The target is a ribonuclease HI family protein from Seleniivibrio. Its site is a patch of β-strands and adjoining loops near the N-terminus, where hydrophobic side chains lie beside acidic ones.

Target sequence: MPKIDIYTDGASRGNPGHAACGFAVYADGVEIYTGKKYLGQATNNFAEYTAVIEAAKNHIVRDVQELNFFLDSELVVKQMKGEYKVKHPNIIPLKQELDAVLAGKKVTFTHVPRAMNKTADRLANEAIDEALG

The starting design, an 89-residue minibinder that meets the site with helices 3 and 4: DERKKIEEILDKEEKKQLEKLEKKAEKPEKINAKKFVKMLAKLLKKVAKRKGNQDVFAKGVLKLYKAASKGYSPKEIFKILYEILKKLA

The predicted pose of the binder on its target:
Amino acid sequence: MPKIDIYTDGASRGNPGHAACGFAVYADGVEIYTGKKYLGQATNNFAEYTAVIEAAKNHIVRDVQELNFFLDSELVVKQMKGEYKVKHPNIIPLKQELDAVLAGKKVTFTHVPRAMNKTADRLANEAIDEALG
Amino acid sequence: DERKKIEEILDKEEKKQLEKLEKKAEKPEKINAKKFVKMLAKLLKKVAKRKGNQDVFAKGVLKLYKAASKGYSPKEIFKILYEILKKLA
Repeated sequence: MPKIDIYTDGASRGNPGHAACGFAVYADGVEIYTGKKYLGQATNNFAEYTAVIEAAKNHIVRDVQELNFFLDSELVVKQMKGEYKVKHPNIIPLKQELDAVLAGKKVTFTHVPRAMNKTADRLANEAIDEALG
Repeated sequence: DERKKIEEILDKEEKKQLEKLEKKAEKPEKINAKKFVKMLAKLLKKVAKRKGNQDVFAKGVLKLYKAASKGYSPKEIFKILYEILKKLA
């Protein structure tokens, strides 16, 4: 199987505000799939978690056993790696869902600068713009 | 026929690229299967984007990589590309 890298981003216009998630899937560096979803009113962290969950549940990679996630939120990466405890009641169920979706898979989470996450950021913002059109 | 249908969805440069890749597939000792798949994926991306079919592209590329990891020859992998292009035609 090729190396599967997934870049995700959550956007919110306000915190909370109009929110969405976006993601891009790469197989050995070739972009093979993108997705986005409008979330309605939500916080930025809610959108960030939902982005990873939606990407992991996506039909293209659902059965892939080794996944490498890239996010531009250091806090969220540390929480997903288990280095920071999730305490917010709105995020706890998302962390539980994420853990369930990824159960049994070999997964990494890596923090990247925002400049290296432009595709996912654009997709999230497109989903907001399309919903507000 | 099917060959004509596939050629109708390719531009002039893509037709030349497909011919080059077919010839490379006939010399399997000169090309790494994973590298060959990456070349096929780049061609397929151009065609699939123009046809607006992300699902066929994504599933097709993964199928090509799976075949390479199972030890398929470049010629067998090229046949899989041809079947994917038929779906886009």

All structures and effects on binding here are computed rather than measured, and they may be mistaken. Each round alters the baseline, meaning the best design so far, and is judged against it.

Round 1 is p.Lys45Arg/p.Lys66Ala. Binder Lys45, in helix 3, only grazes target Glu31, while binder Lys66, in helix 4, rests against target Met1. For this variant, predicted affinity rises relative to the baseline, and both changes are kept. The arginine hydrogen-bonds to the backbone of target Glu31, and the alanine makes no lasting contact. Arginine's longer reach may help it find the strand, though neither change is tested alone.

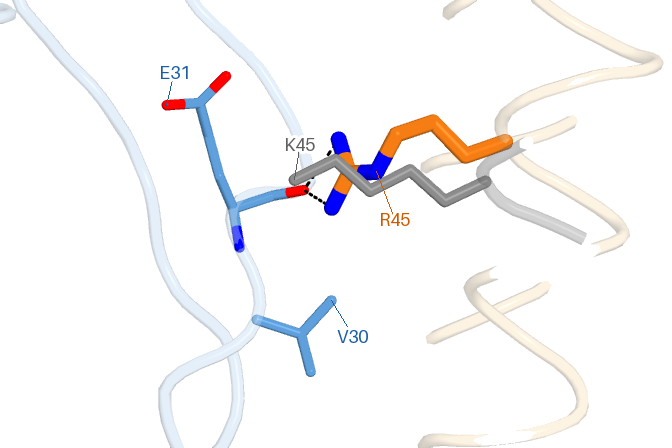
The p.Lys45Arg change beside target Val30 and Glu31, with the old side chain gray, the new one orange and target residues blue. The close-ups each come from a single predicted structure, whose polar contacts are dashed; the discussion ignores those that don't recur across predictions.

Round 2, p.Phe57Gly, removes a helix 4 ring that lies against target Ile32. Against the baseline, it likely wins on computed binding, and it is carried forward. The glycine has no persistent contact, but helix 3 gains some: binder Lys38 recovers a hydrogen bond to the backbone of target Asp28, and binder Lys42 and Arg45 settle against target Val30 and Glu31, respectively. Losing the ring may let that helix sit closer.

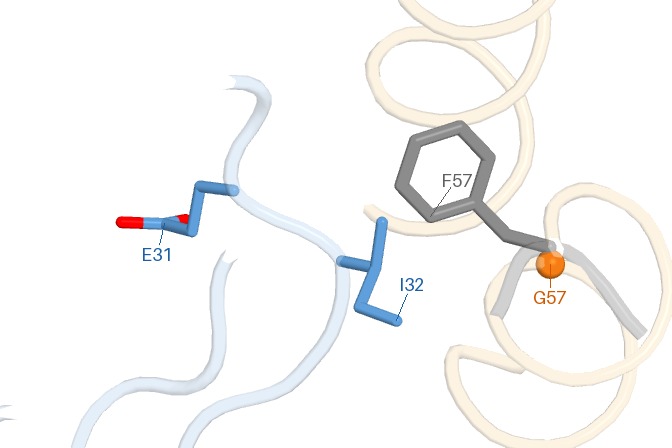
The p.Phe57Gly change with target Glu31 and Ile32.

Round 3 is p.Lys49Phe/p.Gln54Arg. Binder Lys49, in helix 3, forms a salt bridge with target Glu31. Binder Gln54, in helix 4, leans on target Tyr33 and hydrogen-bonds to the backbone of target Thr34. Compared with the baseline, the pair is predicted to reduce affinity sharply. No reliable bound arrangement emerges, so new contacts cannot be read. Removing the charge pair or disturbing the glutamine's backbone bond could each be responsible.

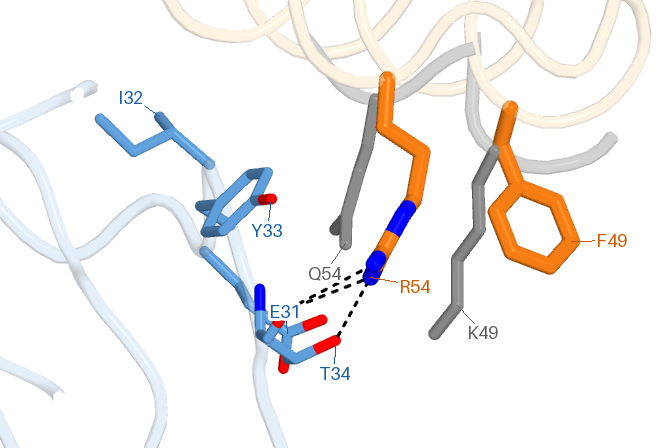
The p.Lys49Phe/p.Gln54Arg changes with target Glu31, Tyr33 and Thr34.

Round 4 makes p.Tyr65Trp/p.Ser69Val in helix 4, where the tyrosine sits against target Pro2 and Asp28 and the serine brushes target Met1. Following these changes, the target is expected to be bound less well than by the baseline. Both new side chains touch the same partners as the old ones, so the contacts leave the loss unexplained.

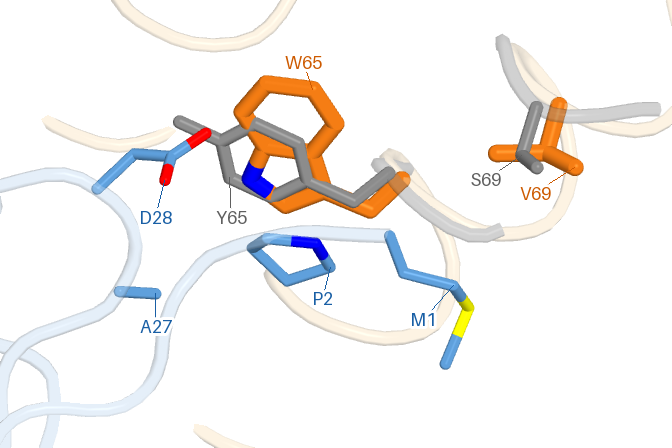
The p.Tyr65Trp/p.Ser69Val changes with target Met1, Pro2 and Asp28.

Round 5, p.Ser69Tyr, replaces only that serine at the fringe of target Met1. By the model's reckoning, the variant binds about as well as the baseline, which stays in place. The tyrosine lies against target Met1 and Pro2 and hydrogen-bonds to the methionine's backbone. Binder Lys34, however, loses its salt bridge to target Asp28, which may cancel the gain.

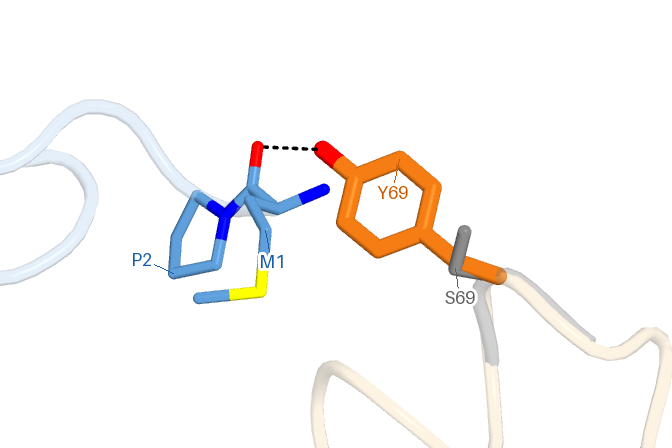
The p.Ser69Tyr change with target Met1 and Pro2.

Round 6 is p.Lys42Arg/p.Gln54Tyr. The helix 3 lysine rests on target Val30, and the glutamine engages target Tyr33 and the Thr34 backbone. Predicted affinity falls far below the baseline's, and the binder cannot be placed with confidence. As in round 3, a larger residue replaces binder Gln54, which suggests that its amide suits this strand, though a second change clouds both results.

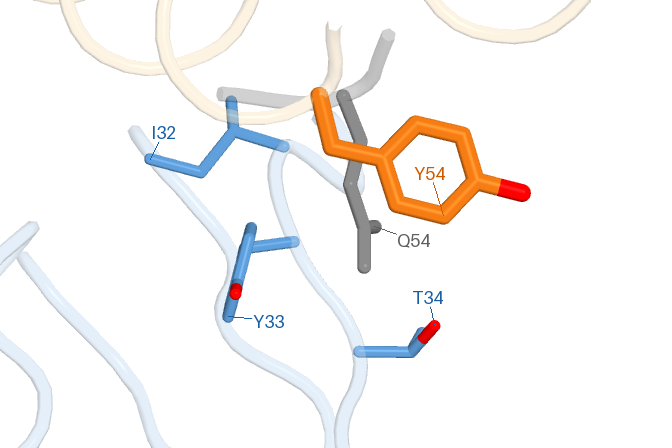
The p.Gln54Tyr change with target Ile32, Tyr33 and Thr34.

Round 7, p.Lys42Glu/p.Leu62Phe, alters the same lysine on target Val30 and a helix 4 leucine touching target Ile32. Against the baseline, it likely loses heavily on modelled binding. The glutamate still meets target Val30, and the phenylalanine spreads across target Met1, Pro2, Ile4, Ile32 and Ile60. Meanwhile, binder Arg45 lets go of target Ile32, and binder Ala58 leaves target Tyr33. The ring may wedge the binder off the strand, or the new negative charge may be unwelcome near target Asp28 and Glu31.

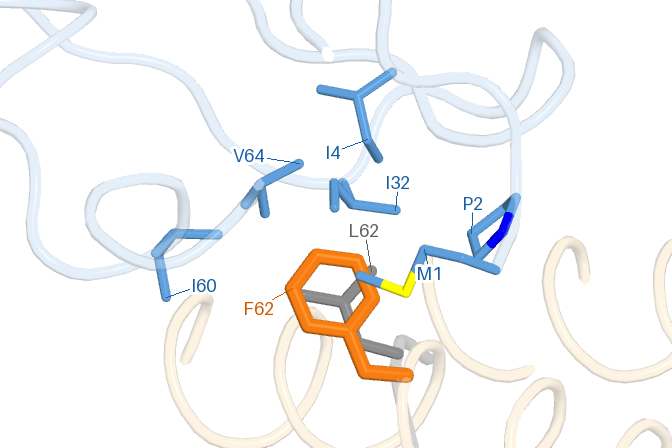
The p.Leu62Phe change with target Met1, Pro2, Ile4, Ile32 and Ile60.

Round 8, p.Ala41Leu, enlarges a helix 3 residue that scarcely reaches target Val30. It is predicted to reduce affinity greatly compared with the baseline. The leucine now presses on that valine, but binder Lys38 and Lys42 both lose hold of it, and Lys38 gives up its bond to the target Asp28 backbone. The added bulk appears to displace its neighbours.

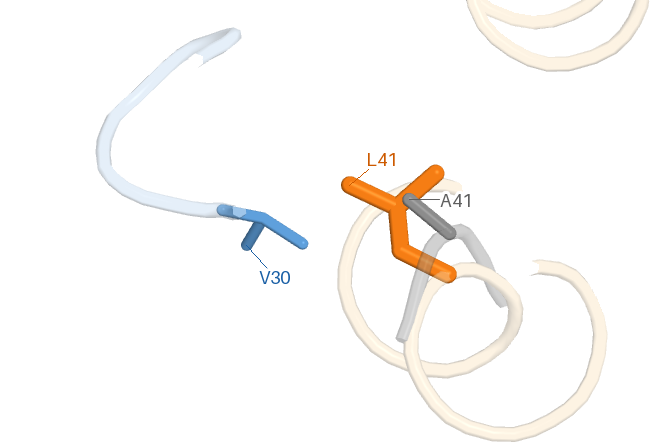
The p.Ala41Leu change with target Val30.

Round 9 is p.Ala58Leu, at a helix 4 alanine nestled among target Ile32, Tyr33 and Ile60. Following this change, the target is expected to be bound far more weakly than by the baseline. No dependable complex is obtained. Although the surroundings are hydrophobic, a methyl group probably already fills the available space.

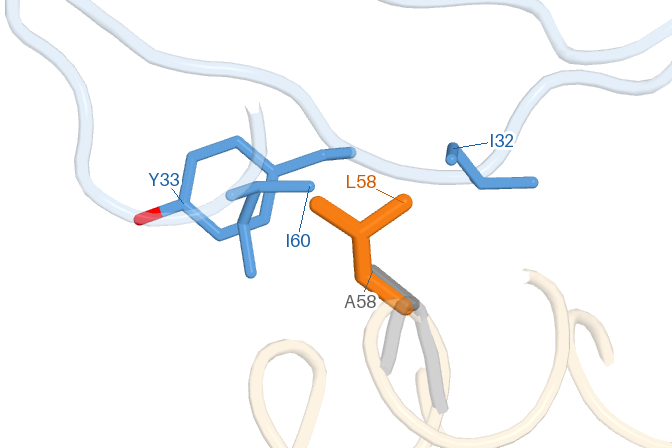
The p.Ala58Leu variant laid onto the earlier design's pose, with target Ile32, Tyr33 and Ile60.

Round 10 makes p.Lys34Arg/p.Ala41Ser/p.Arg45Lys along helix 3. Binder Lys34 pairs with target Asp28, and binder Ala41 skims target Val30. In the current baseline, binder Arg45 lies along target Glu31 and Ile32, with a salt bridge to the first and a hydrogen bond to the backbone of the second. By the model's reckoning, the variant is a weaker binder. The new Arg34 keeps its salt bridge and adds a hydrogen bond to the target Met1 backbone, while the serine remains marginal. Binder Lys45 touches target Val30 and Glu31 without either polar link, and binder Leu62 leaves target Ile32. These losses may contribute, but the changes cannot be separated.

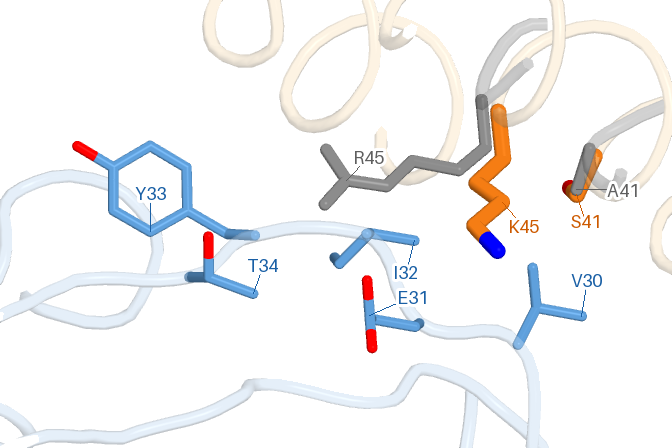
The p.Ala41Ser/p.Arg45Lys changes with target Val30, Glu31 and Ile32.

Round 11, p.Ser69Leu, returns to the serine that grazes target Met1. For this variant, computed affinity falls relative to the baseline. The leucine engages the methionine no more closely, and binder Arg45 gains contact with target Tyr33, so the contacts offer no clear cause. Leucine, like the earlier valine, lacks the hydroxyl that serine and tyrosine share, which may matter here.

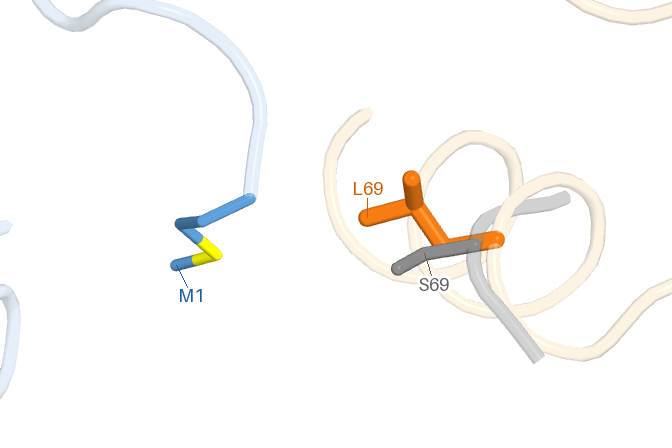
The p.Ser69Leu change with target Met1.

Round 12, p.Arg45Asp, reverses the charge of the residue that pairs with target Glu31 and bonds to the target Ile32 backbone. Against the baseline, it likely loses by a wide margin on predicted binding. The aspartate touches only target Val30, and binder Lys34 loses its salt bridge. New hydrogen bonds from binder Lys49, Asp55 and Ser69 do not compensate. Repulsion from target Glu31 is a plausible cause.

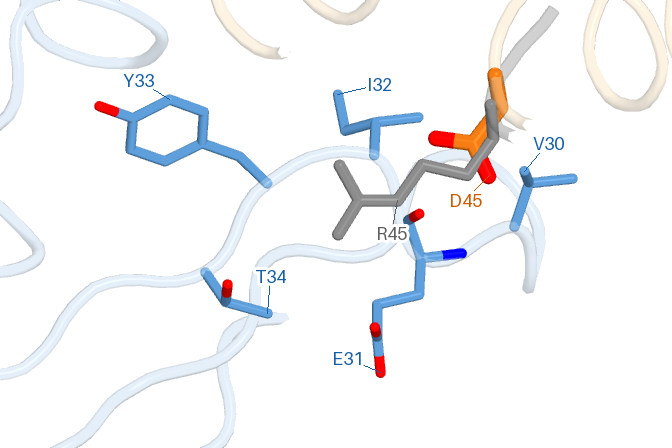
The p.Arg45Asp change with target Val30, Glu31 and Ile32.

Round 13 is p.Lys38Leu/p.Val61Tyr. The helix 3 lysine bonds to the target Asp28 backbone and rests on target Val30, while the helix 4 valine contacts target Ile32. The pair is predicted to reduce affinity markedly from the baseline. The leucine keeps only the Val30 contact, the tyrosine reaches target Ala27 as well as Ile32, and binder Lys34 loses its salt bridge. Weakened anchoring at target Asp28, crowding by the ring, or both may explain the drop.

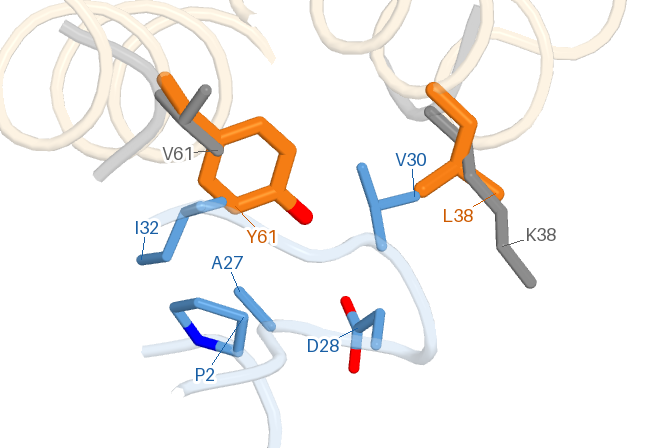
The p.Lys38Leu/p.Val61Tyr changes with target Ala27, Asp28, Val30 and Ile32.

Round 14 makes p.Asp55Tyr/p.Ala58Leu/p.Lys59Pro in helix 4. The aspartate hydrogen-bonds to target His59, the alanine sits among target Ile32, Tyr33 and Ile60, and the lysine leans on that same Ile60. Afterwards, the target is expected to be bound much less well than by the baseline. No trustworthy placement is found. The leucine alone has this effect in round 9, and proline may also distort the helix.

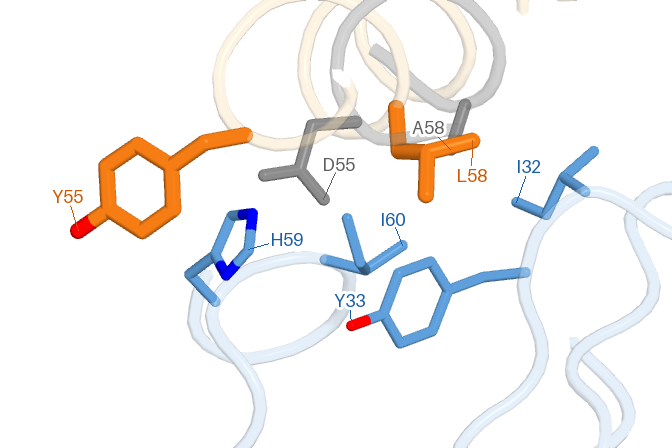
The p.Asp55Tyr/p.Ala58Leu changes with target Ile32, Tyr33, His59 and Ile60.

Round 15 is p.Lys34Arg/p.Arg45Leu/p.Asp55Thr. On the target, the lysine holds Asp28, the arginine Glu31 and Ile32, and the aspartate His59. By the model's reckoning, the variant is about as good a binder as the baseline, and it is not adopted. Binder Arg34 again links target Asp28 and the Met1 backbone, the leucine lies against target Ile32, and the threonine retains the histidine bond. Binder Ser69 gains a bond to the target Met1 backbone, while binder Lys42 leaves target Val30 and binder Lys49 loses its salt bridge. Gains at the target's N-terminus may balance losses along the strand.

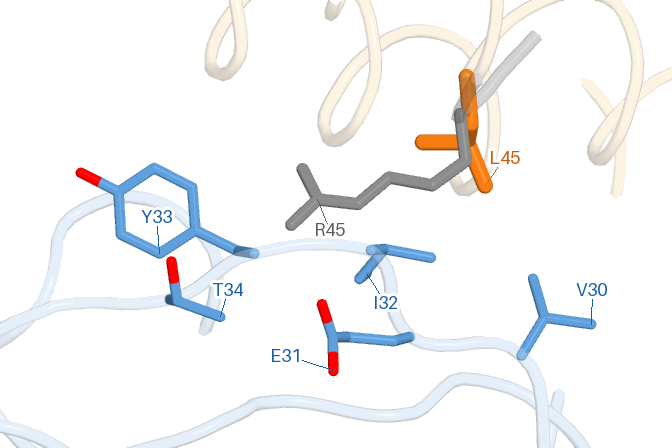
The p.Arg45Leu change with target Val30, Glu31 and Ile32.

Round 16 is p.Lys34Arg/p.Arg45Thr/p.Lys59Gln. It alters the lysine paired with target Asp28, the arginine on target Glu31 and Ile32, and the lysine against target Ile60. Predicted affinity rises above the baseline's, and all three changes are kept. Binder Arg34 makes its salt bridge and its bond to the target Met1 backbone, the threonine sits on target Val30, and the glutamine only skims target His59 and Ile60. Binder Tyr65 also gains a hydrogen bond to target Asp28. A fuller polar network around that aspartate may help, but Arg34 also appears in a loss and a tie, so the credit belongs to the combination.

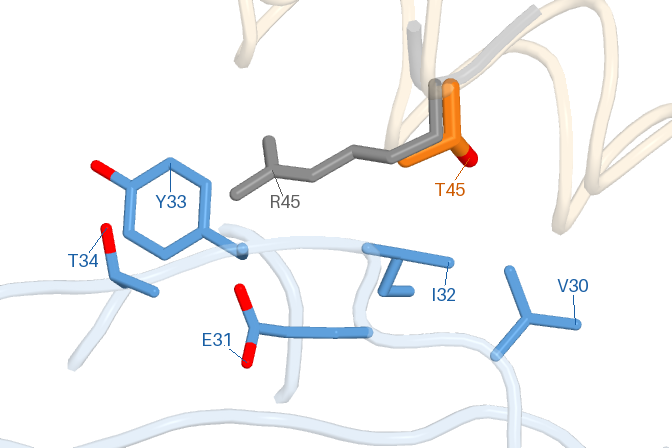
The p.Arg45Thr change with target Val30, Glu31 and Ile32.

Round 17, p.Phe36Tyr, adds a hydroxyl to a helix 3 ring with no sustained target contact. Against the new baseline, it likely ties on computed binding, and it is not kept. The tyrosine also stays clear of the target, which probably explains the lack of effect.

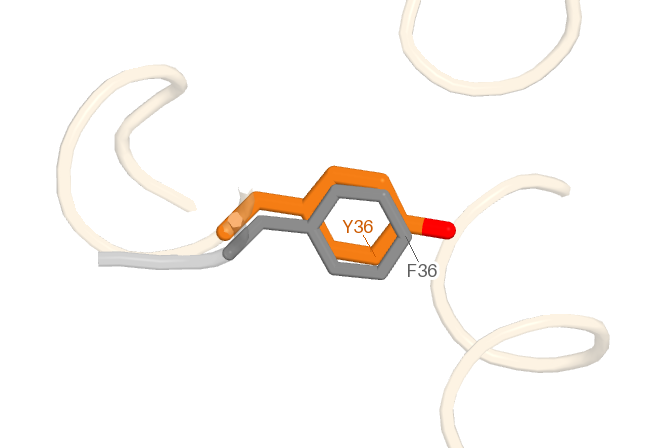
The p.Phe36Tyr change, with no target residue near enough to draw.

The best design is the round 16 variant, which differs from the start by p.Lys34Arg/p.Lys45Thr/p.Phe57Gly/p.Lys59Gln/p.Lys66Ala. It is predicted to bind far better than the starting design, and its interface is modelled with confidence.

Final sequence: DERKKIEEILDKEEKKQLEKLEKKAEKPEKINARKFVKMLAKLLTKVAKRKGNQDVGAQGVLKLYAAASKGYSPKEIFKILYEILKKLA

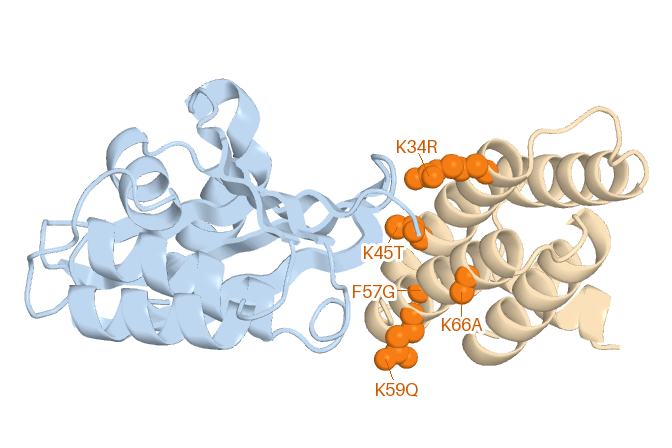
The whole final complex, with the target pale blue, the binder pale orange and side chains that differ from the start as orange spheres.

The predictions favor compact side chains over the target's hydrophobic strand residues, surrounded by polar anchors. On helix 3, they favor basic residues: binder Arg34 and Lys38 at target Asp28, binder Lys42 against target Val30, and binder Lys49 paired with target Glu31. Binder position 45 can do without a positive charge, taking threonine or leucine alongside other changes, but aspartate there is strongly disfavored. On helix 4, the favored design keeps Gln54 on the target Thr34 backbone, a hydrogen-bonding residue at 55 for target His59, Val61 on target Ile32, Tyr65 on target Pro2 and Asp28, and a hydroxyl at 69 near target Met1. Many of these preferences rest on combined changes and remain tentative.

The clearest evidence concerns size: single changes favor alanine over leucine at binder positions 41 and 58, and glycine over phenylalanine at 57. The predictions argue against bulk at those positions, against acidic residues facing target Glu31 and, less firmly, against aromatic rings at binder positions 54, 61 and 62. A larger side chain that adds contacts of its own brings no predicted gain here when its neighbours lose theirs.